# Redesigning a minibinder against D,D-heptose 1,7-bisphosphate phosphatase

The target is D,D-heptose 1,7-bisphosphate phosphatase from Gammaproteobacteria, an enzyme that helps make the heptose used in bacterial lipopolysaccharide. The binder is a 68-residue helical minibinder. Every structure here is a model, and every effect on binding is a computed estimate that no experiment has tested.

Target sequence: MLTMDKAVFFDRDGVINVDSGYVGKIEDFHFIEGVPEALYAIRMKGYRLILVTNQSGIGRGYYSEDDFWELCDYMQESLEYNYALFDAIYFCPHHPEATLESYRCDCECRKPKPGMFLQAKEDLNLNLSASIMIGDHAGDLIAARRAGVKKLLLVGEHIQEEQGKIDNIEVFDDLVAVVKEYKGF

Starting binder sequence: MRRFTYRSLRRLVRRFAEEEGLTQREFYRILFRFWREIRRNGATTESDVRQILYRYRWLFRAFRRRRR

The modelled site is a mostly acidic helical surface with a greasy edge. Target residues Glu65, Asp66, Asp73, Glu77 and Glu80 supply negative charge around Trp69 and Gln76. Beside them lie the loop Leu85, Phe86 and Asp87 and the strand residues Ala88 and Ile89. Asp123 and Leu124 sit on another helix, and Arg43 and Arg48 add a patch of positive charge. The binder meets this surface with its first two helices, chiefly through residues 6 to 10 and 24 to 39.

1. Binding of the binder after arginine 3 to lysine, arginine 10 to methionine and phenylalanine 32 to lysine was predicted to be far worse than that of the running best, here the starting design. Binder Arg3, in the leading loop, had only grazed target Tyr83. Arg10, on helix 1, had formed a salt bridge with Asp73, and Phe32, on helix 2, had packed against Trp69, Asp87, Ala88 and Ile89. The mutant had no reliable modelled pose. A charged lysine probably suits that greasy contact poorly, and methionine cannot pair with Asp73, but the three substitutions cannot be separated. The starting design stood.

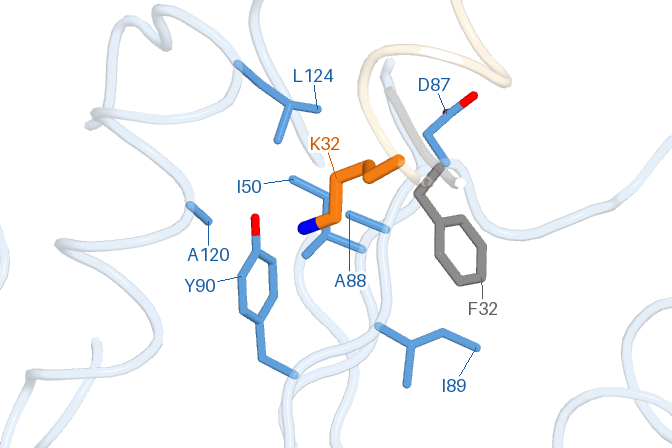
Phenylalanine 32 to lysine laid onto the earlier pose, with the old side chain gray, the new one orange and target residues, including Ala88, Ile89 and Leu124, blue. Each close-up shows one of several predicted models, with close polar atoms joined by dashes; the text goes by what most predictions agree on, which may be fewer bonds.

2. So, the arginine 25 to tryptophan, phenylalanine 32 to histidine mutant versus the running best: it was predicted to bind far more weakly. Arg25, on helix 2, had made a salt bridge with target Glu65, which tryptophan cannot replace. Phe32 had filled the contact with Trp69, Asp87, Ala88 and Ile89. Histidine keeps a ring, but a smaller and more polar one, a likely handicap there. No dependable pose remained, the shares of the two substitutions are unknown, and neither was kept.

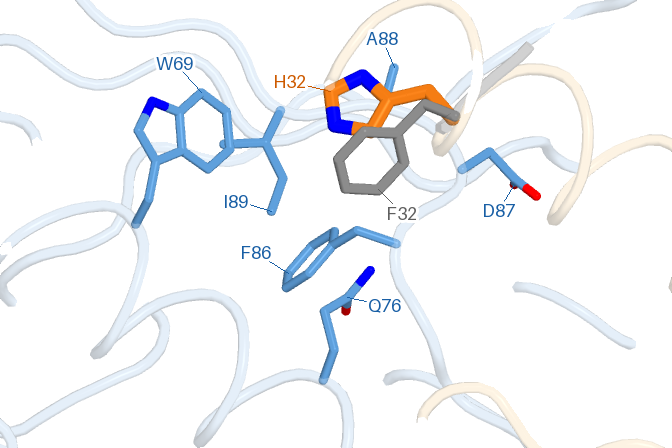
Phenylalanine 32 to histidine laid onto the earlier pose, near target residues Trp69, Gln76, Phe86, Asp87, Ala88 and Ile89.

3. In our computational screen, phenylalanine 4 to tyrosine with arginine 39 to tyrosine was predicted to leave binding about unchanged. Residue 4, in the leading loop, only brushed target Glu80 before and after. On helix 2, Arg39 had paired with Asp87 while sitting close to the like-charged Arg43 and Arg48; Tyr39 packed on Tyr83 instead. Losing a salt bridge may have been offset by losing that repulsion and gaining a new contact. The running best was retained, without these substitutions.

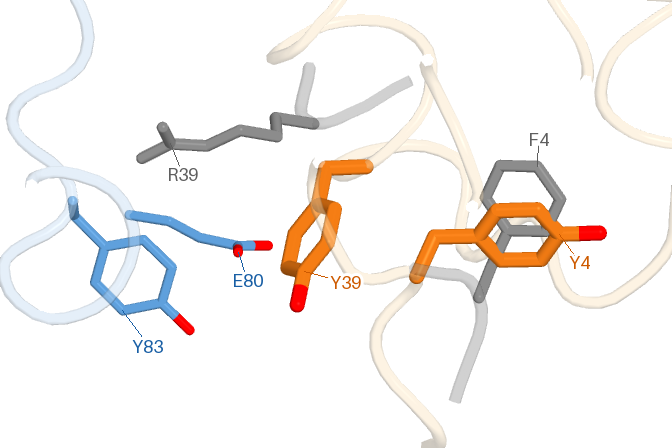
Phenylalanine 4 to tyrosine and arginine 39 to tyrosine, with the old binder laid onto the new pose and target residues Glu80 and Tyr83 drawn.

4. The effect of arginine 40 to lysine, phenylalanine 63 to tyrosine and arginine 66 to lysine on predicted binding, judged against the running best, was a plain improvement. Residue 40 lies on helix 2, and residues 63 and 66 on helix 3. None held a steady contact with the target, before or after. The changes are conservative, keeping positive charge at 40 and 66 and an aromatic ring at 63, and the contacts do not explain the gain. All three substitutions were carried forward together.

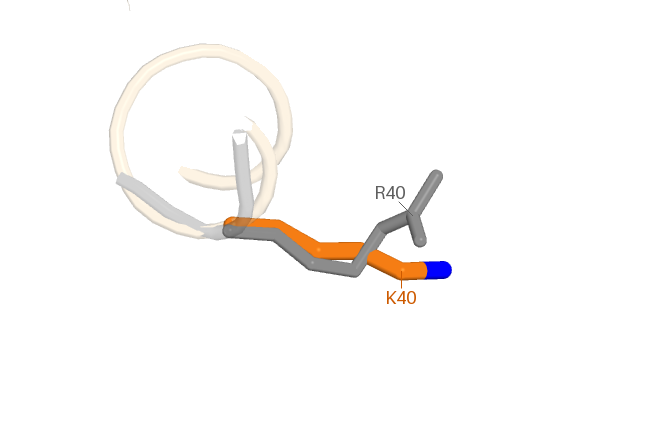
Arginine 40 to lysine, with no target residue close enough to be drawn.

5. Entry for the arginine 33 to valine mutant of this binder. Verdict: a severely impaired binder, by prediction. Arg33, on helix 2, had no steady target contact to lose, yet the mutant no longer settled into a trustworthy pose. The interface offers no explanation; an effect within the binder itself is possible but not shown. Arginine 33 stayed in the running best.

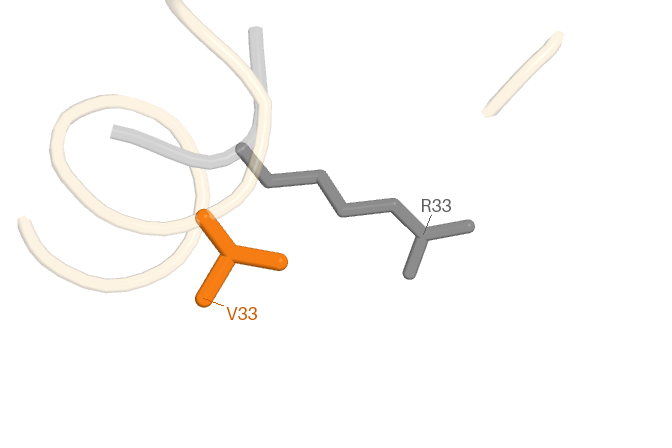
Arginine 33 to valine laid onto the earlier pose, with no target residue close enough to be drawn.

6. Binding of the binder after arginine 7 to glutamate, arginine 29 to methionine and arginine 36 to lysine was predicted to be far worse than that of the running best. Arg7, on helix 1, had made a salt bridge with target Glu77. On helix 2, Arg29 had paired with Asp123, while the Arg36 side chain had hydrogen-bonded to the backbone of Asp87 and packed on Asp87 and Leu124. The pose was lost. Glutamate facing Glu77 would be expected to repel it, though the blame cannot be divided among the three. None was kept.

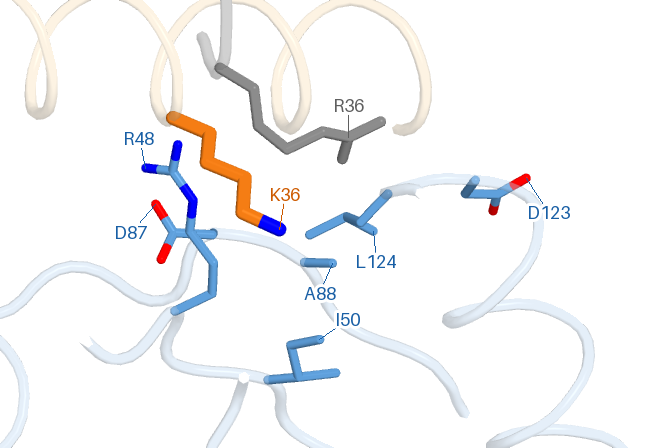
Arginine 36 to lysine laid onto the earlier pose, near target residues including Arg48, Asp87, Asp123 and Leu124.

7. So, the tyrosine 28 to glutamate mutant versus the running best: it was predicted to bind far more weakly. Tyr28, on helix 2, had packed on target Trp69 and Asp73 and hydrogen-bonded to Asp73. Glutamate gives up the ring and brings negative charge towards an aspartate, so repulsion is a likely reason that no convincing pose was found. Tyrosine 28 was retained.

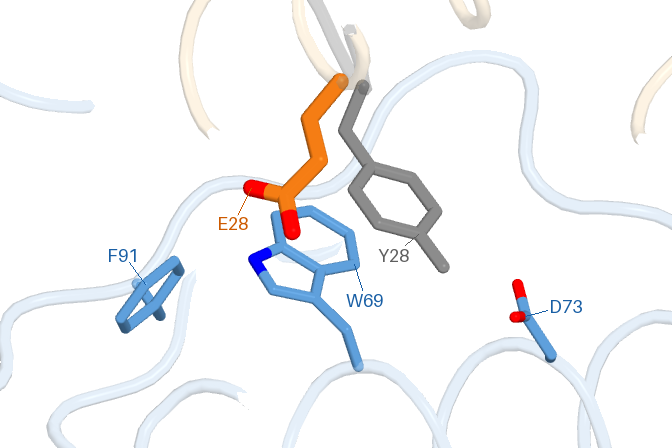
Tyrosine 28 to glutamate laid onto the earlier pose, near target residues Trp69, Asp73 and Phe91.

8. In our computational screen, phenylalanine 4 to leucine was predicted to weaken binding greatly. In the running best, Phe4 sat in the leading loop without a steady target contact, so no lost contact accounts for the collapse of the modelled pose. Leucine is greasy but lacks a ring, whereas tyrosine had been tolerated here in company with a change at 39. An aromatic side chain may therefore matter at this position. Phenylalanine 4 stayed.

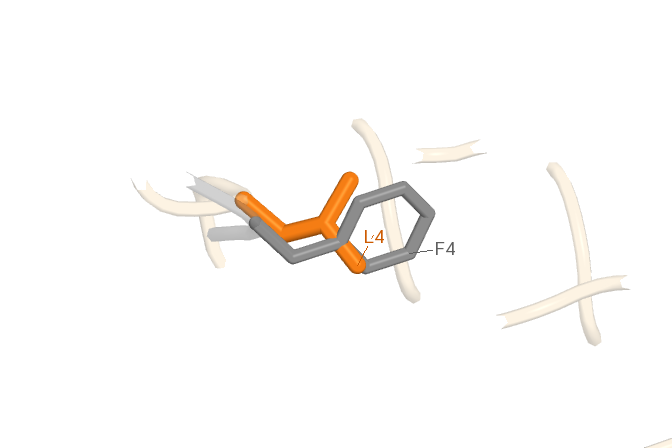
Phenylalanine 4 to leucine, with no target residue close enough to be drawn.

9. The effect of glutamine 24 to glutamate and arginine 39 to aspartate on predicted binding, judged against the running best, was a large reduction. Gln24, on helix 2, had hydrogen-bonded to target Asp66 and packed on Asp66 and Trp69. Arg39 had paired with Asp87 near Arg43 and Arg48. Both substitutions place negative charge near a target aspartate, which probably works against binding, though their separate effects are unknown. No stable placement emerged, and the running best was unchanged.

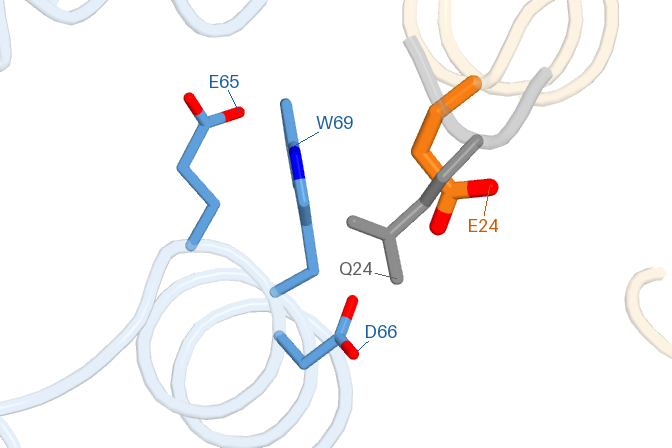
Glutamine 24 to glutamate, near target residues Glu65, Asp66 and Trp69.

10. Entry for the tyrosine 28 to methionine mutant of this binder. Verdict: a severely impaired binder, by prediction. Tyr28 again had its packing on target Trp69 and Asp73 and its hydrogen bond to Asp73. Methionine is uncharged and could still offer a greasy surface, but it cannot replace that hydrogen bond or the aromatic ring. Their loss is a reasonable explanation for the missing pose. Tyrosine 28 remained.

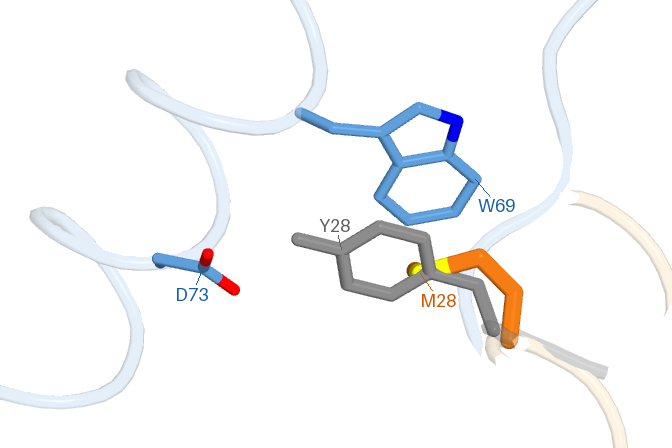
Tyrosine 28 to methionine laid onto the earlier pose, near target residues Trp69 and Asp73.

11. Binding of the binder after arginine 33 to valine and glutamate 37 to leucine was predicted to be better than that of the running best. Both residues lie on helix 2, and neither had a steady target contact before or after. Valine 33 alone had been predicted to be very damaging in this same background, so its effect evidently depends on residue 37. The two greasy side chains may suit each other within the binder, but the target contacts cannot show this. Both substitutions were carried forward as a pair.

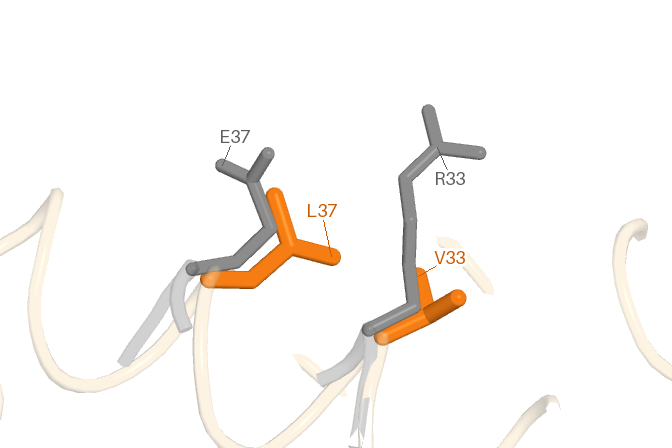
Arginine 33 to valine and glutamate 37 to leucine, with no target residue close enough to be drawn.

12. So, the tyrosine 6 to tryptophan, tryptophan 35 to phenylalanine, arginine 39 to glutamine mutant versus the running best: it was predicted to bind far more weakly. Tyr6, on helix 1, had hydrogen-bonded to target Asp73, packed on Asp73, Gln76 and Leu85, and made a backbone hydrogen bond to Glu80. On helix 2, Trp35 had packed on Leu85, and Arg39 had paired with Asp87 and packed on Arg43. Glutamine's lack of charge rules out that salt bridge, but which substitution cost the pose is unresolved. None was adopted.

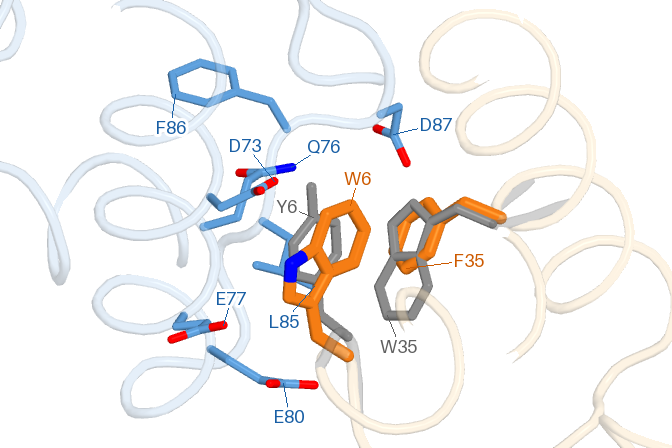
Tyrosine 6 to tryptophan and tryptophan 35 to phenylalanine laid onto the earlier pose, near target residues including Asp73, Gln76, Glu80 and Leu85.

13. In our computational screen, tyrosine 6 to tryptophan was predicted to strengthen binding. Trp6 kept the hydrogen bond to target Asp73, the backbone hydrogen bond to Glu80 and the packing on Gln76, though it gave up packing on Asp73 and Leu85. Elsewhere, the side chain of binder Trp35 gained a hydrogen bond to the backbone of Phe86. Tryptophan is larger but still aromatic and able to hydrogen-bond, which may be why it fitted. Made alone, this substitution shows that Trp6 was not by itself the fault in the preceding triple mutant. It was carried forward.

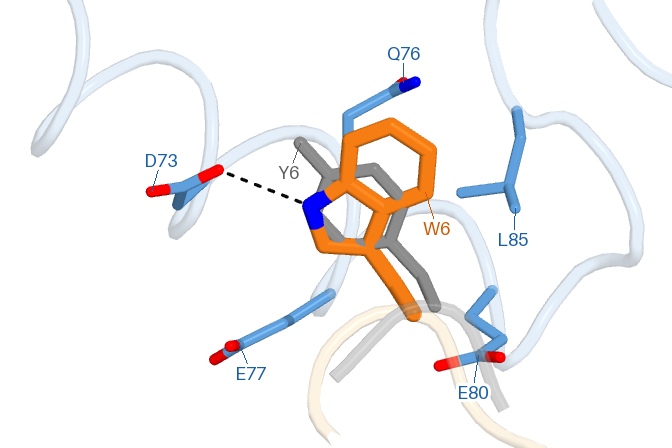
Tyrosine 6 to tryptophan, near target residues Asp73, Gln76, Glu77, Glu80 and Leu85.

14. The effect of glutamine 24 to methionine on predicted binding, judged against the running best, was about neutral. Gln24 had hydrogen-bonded to target Asp66; Met24 merely skimmed Asp66 and Trp69. The hydrogen bond therefore seems to contribute little in the model, and an uncharged side chain of similar size can stand in. Glutamine 24 was retained.

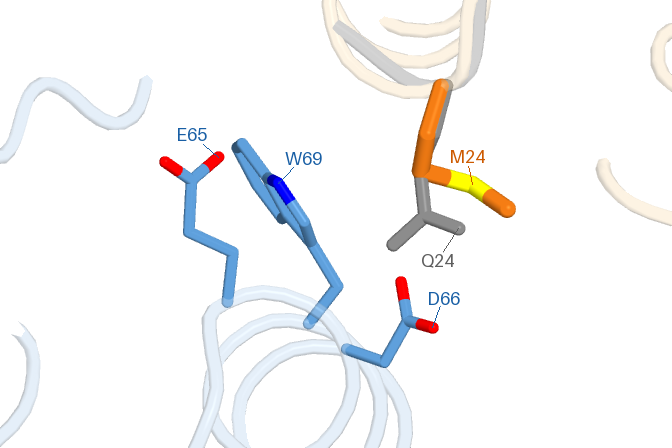
Glutamine 24 to methionine, near target residues Glu65, Asp66 and Trp69.

15. Entry for the glutamate 18 to lysine, phenylalanine 32 to asparagine, arginine 39 to glutamate mutant of this binder. Verdict: a severely impaired binder, by prediction. Glu18, on helix 1, had no steady target contact. Phe32 had packed on target Trp69, Asp87, Ala88 and Ile89, and Arg39 had paired with Asp87. Asparagine is small and polar, so it probably fills the greasy contact badly, but the three effects are entangled. The pose was lost and the running best stood.

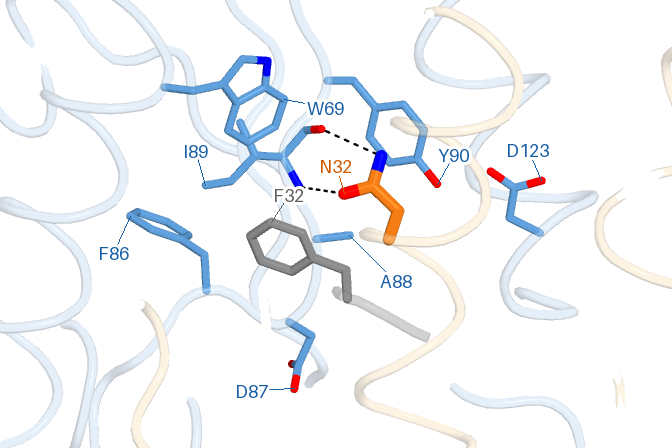
Phenylalanine 32 to asparagine, near target residues including Trp69, Asp87, Ala88 and Ile89.

16. Binding of the binder after tyrosine 28 to glutamate was predicted to be far worse than that of the running best. This repeated an earlier substitution, now in a background with Val33, Leu37 and Trp6. Tyr28 still packed on target Trp69 and Asp73 and hydrogen-bonded to Asp73, and again no credible pose survived its replacement. Repulsion between glutamate and Asp73 remains the likely reason. Tyrosine 28 was kept.

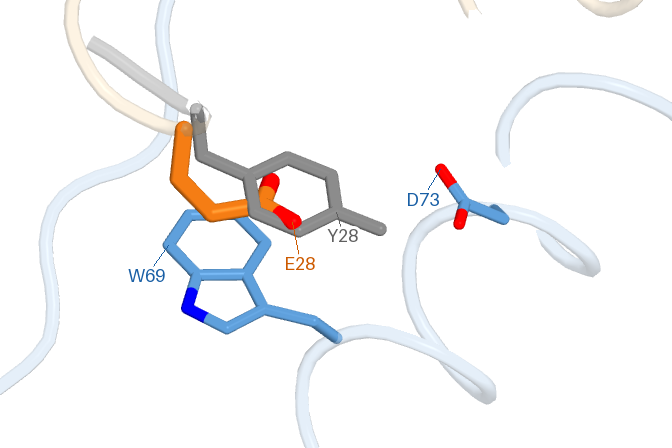
Tyrosine 28 to glutamate laid onto the earlier pose, near target residues Trp69 and Asp73.

17. So, the phenylalanine 32 to leucine, arginine 36 to phenylalanine, arginine 39 to glutamine mutant versus the running best: it was predicted to bind far more weakly, although this time the pose could be read. Leu32 still packed on target Trp69 and Ile89 but lost Asp87 and Ala88. Phe36 packed on Arg48 and Leu124 but lost the side-chain hydrogen bond to the backbone of Asp87. Gln39 only skimmed Arg48, without the salt bridge to Asp87, and Tyr28 lost its hydrogen bond to Asp73. Smaller size at 32 and lost charge at 36 and 39 plausibly contributed, in unknown proportion. None was kept.

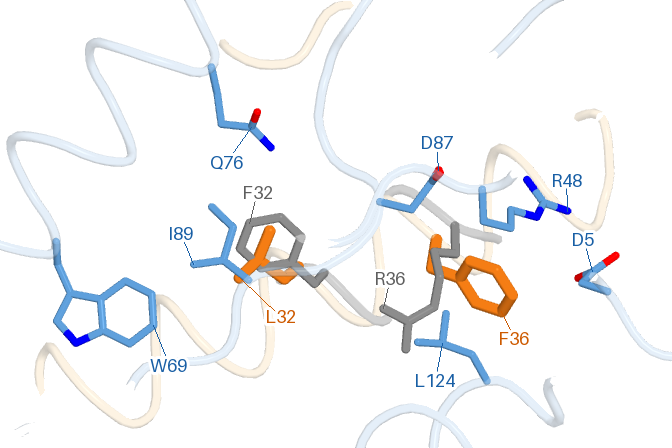
Phenylalanine 32 to leucine and arginine 36 to phenylalanine, near target residues including Arg48, Trp69, Asp87, Ile89 and Leu124.

The overall best was therefore the mutant that added Trp6 to Val33, Leu37, Lys40, Tyr63 and Lys66. It was predicted to bind far better than the starting design, with a confident modelled interface.

Final binder sequence: MRRFTWRSLRRLVRRFAEEEGLTQREFYRILFVFWRLIRKNGATTESDVRQILYRYRWLFRAYRRKRR

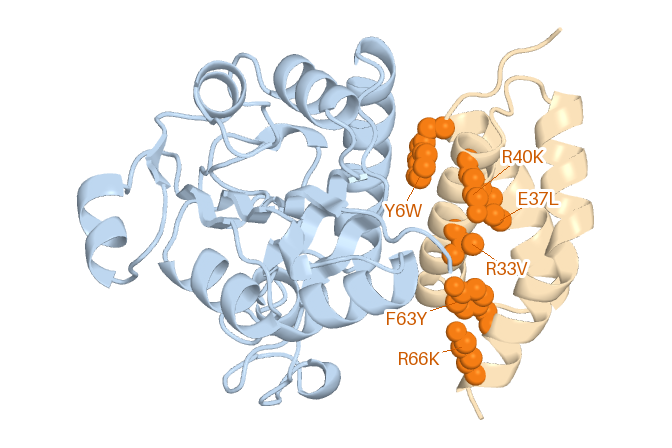
The whole final complex, with the target pale blue, the binder pale orange and the side chains that differ from the start shown as orange spheres.

What this target wants from a binder, as far as the predictions show, is an aromatic core surrounded by positive charge. The clearest evidence is at position 28, where tyrosine both packs on target Trp69 and reaches Asp73; glutamate and methionine each failed there alone. At position 6, tryptophan was favored over tyrosine while keeping the link to Asp73. Position 32 appears to need phenylalanine's large, greasy ring against Trp69, Ala88 and Ile89: lysine, histidine, asparagine and leucine all appeared in much weaker mutants, though always with other changes. Trp35, against Leu85 and Phe86, is worth keeping, but its replacement was never tested alone.

Arginines at 7, 10, 25, 29 and 36 match target Glu77, Asp73, Glu65, Asp123 and the Asp87 backbone. The predictions favor leaving them in place, although each was changed only in company. Position 39 is less certain: tyrosine was tolerated alongside Tyr4, while aspartate, glutamate and glutamine occurred only in failing combinations. Position 24 accepts glutamine or methionine; glutamate there is a doubtful choice beside Asp66.

The predictions also advise against judging a residue by its target contacts alone. Leucine at 4 and valine at 33 were each very damaging without losing a steady contact, yet valine 33 was favorable once leucine 37 accompanied it. Extra negative charge facing the acidic helices, and small or polar replacements in the aromatic core, are the main things to avoid.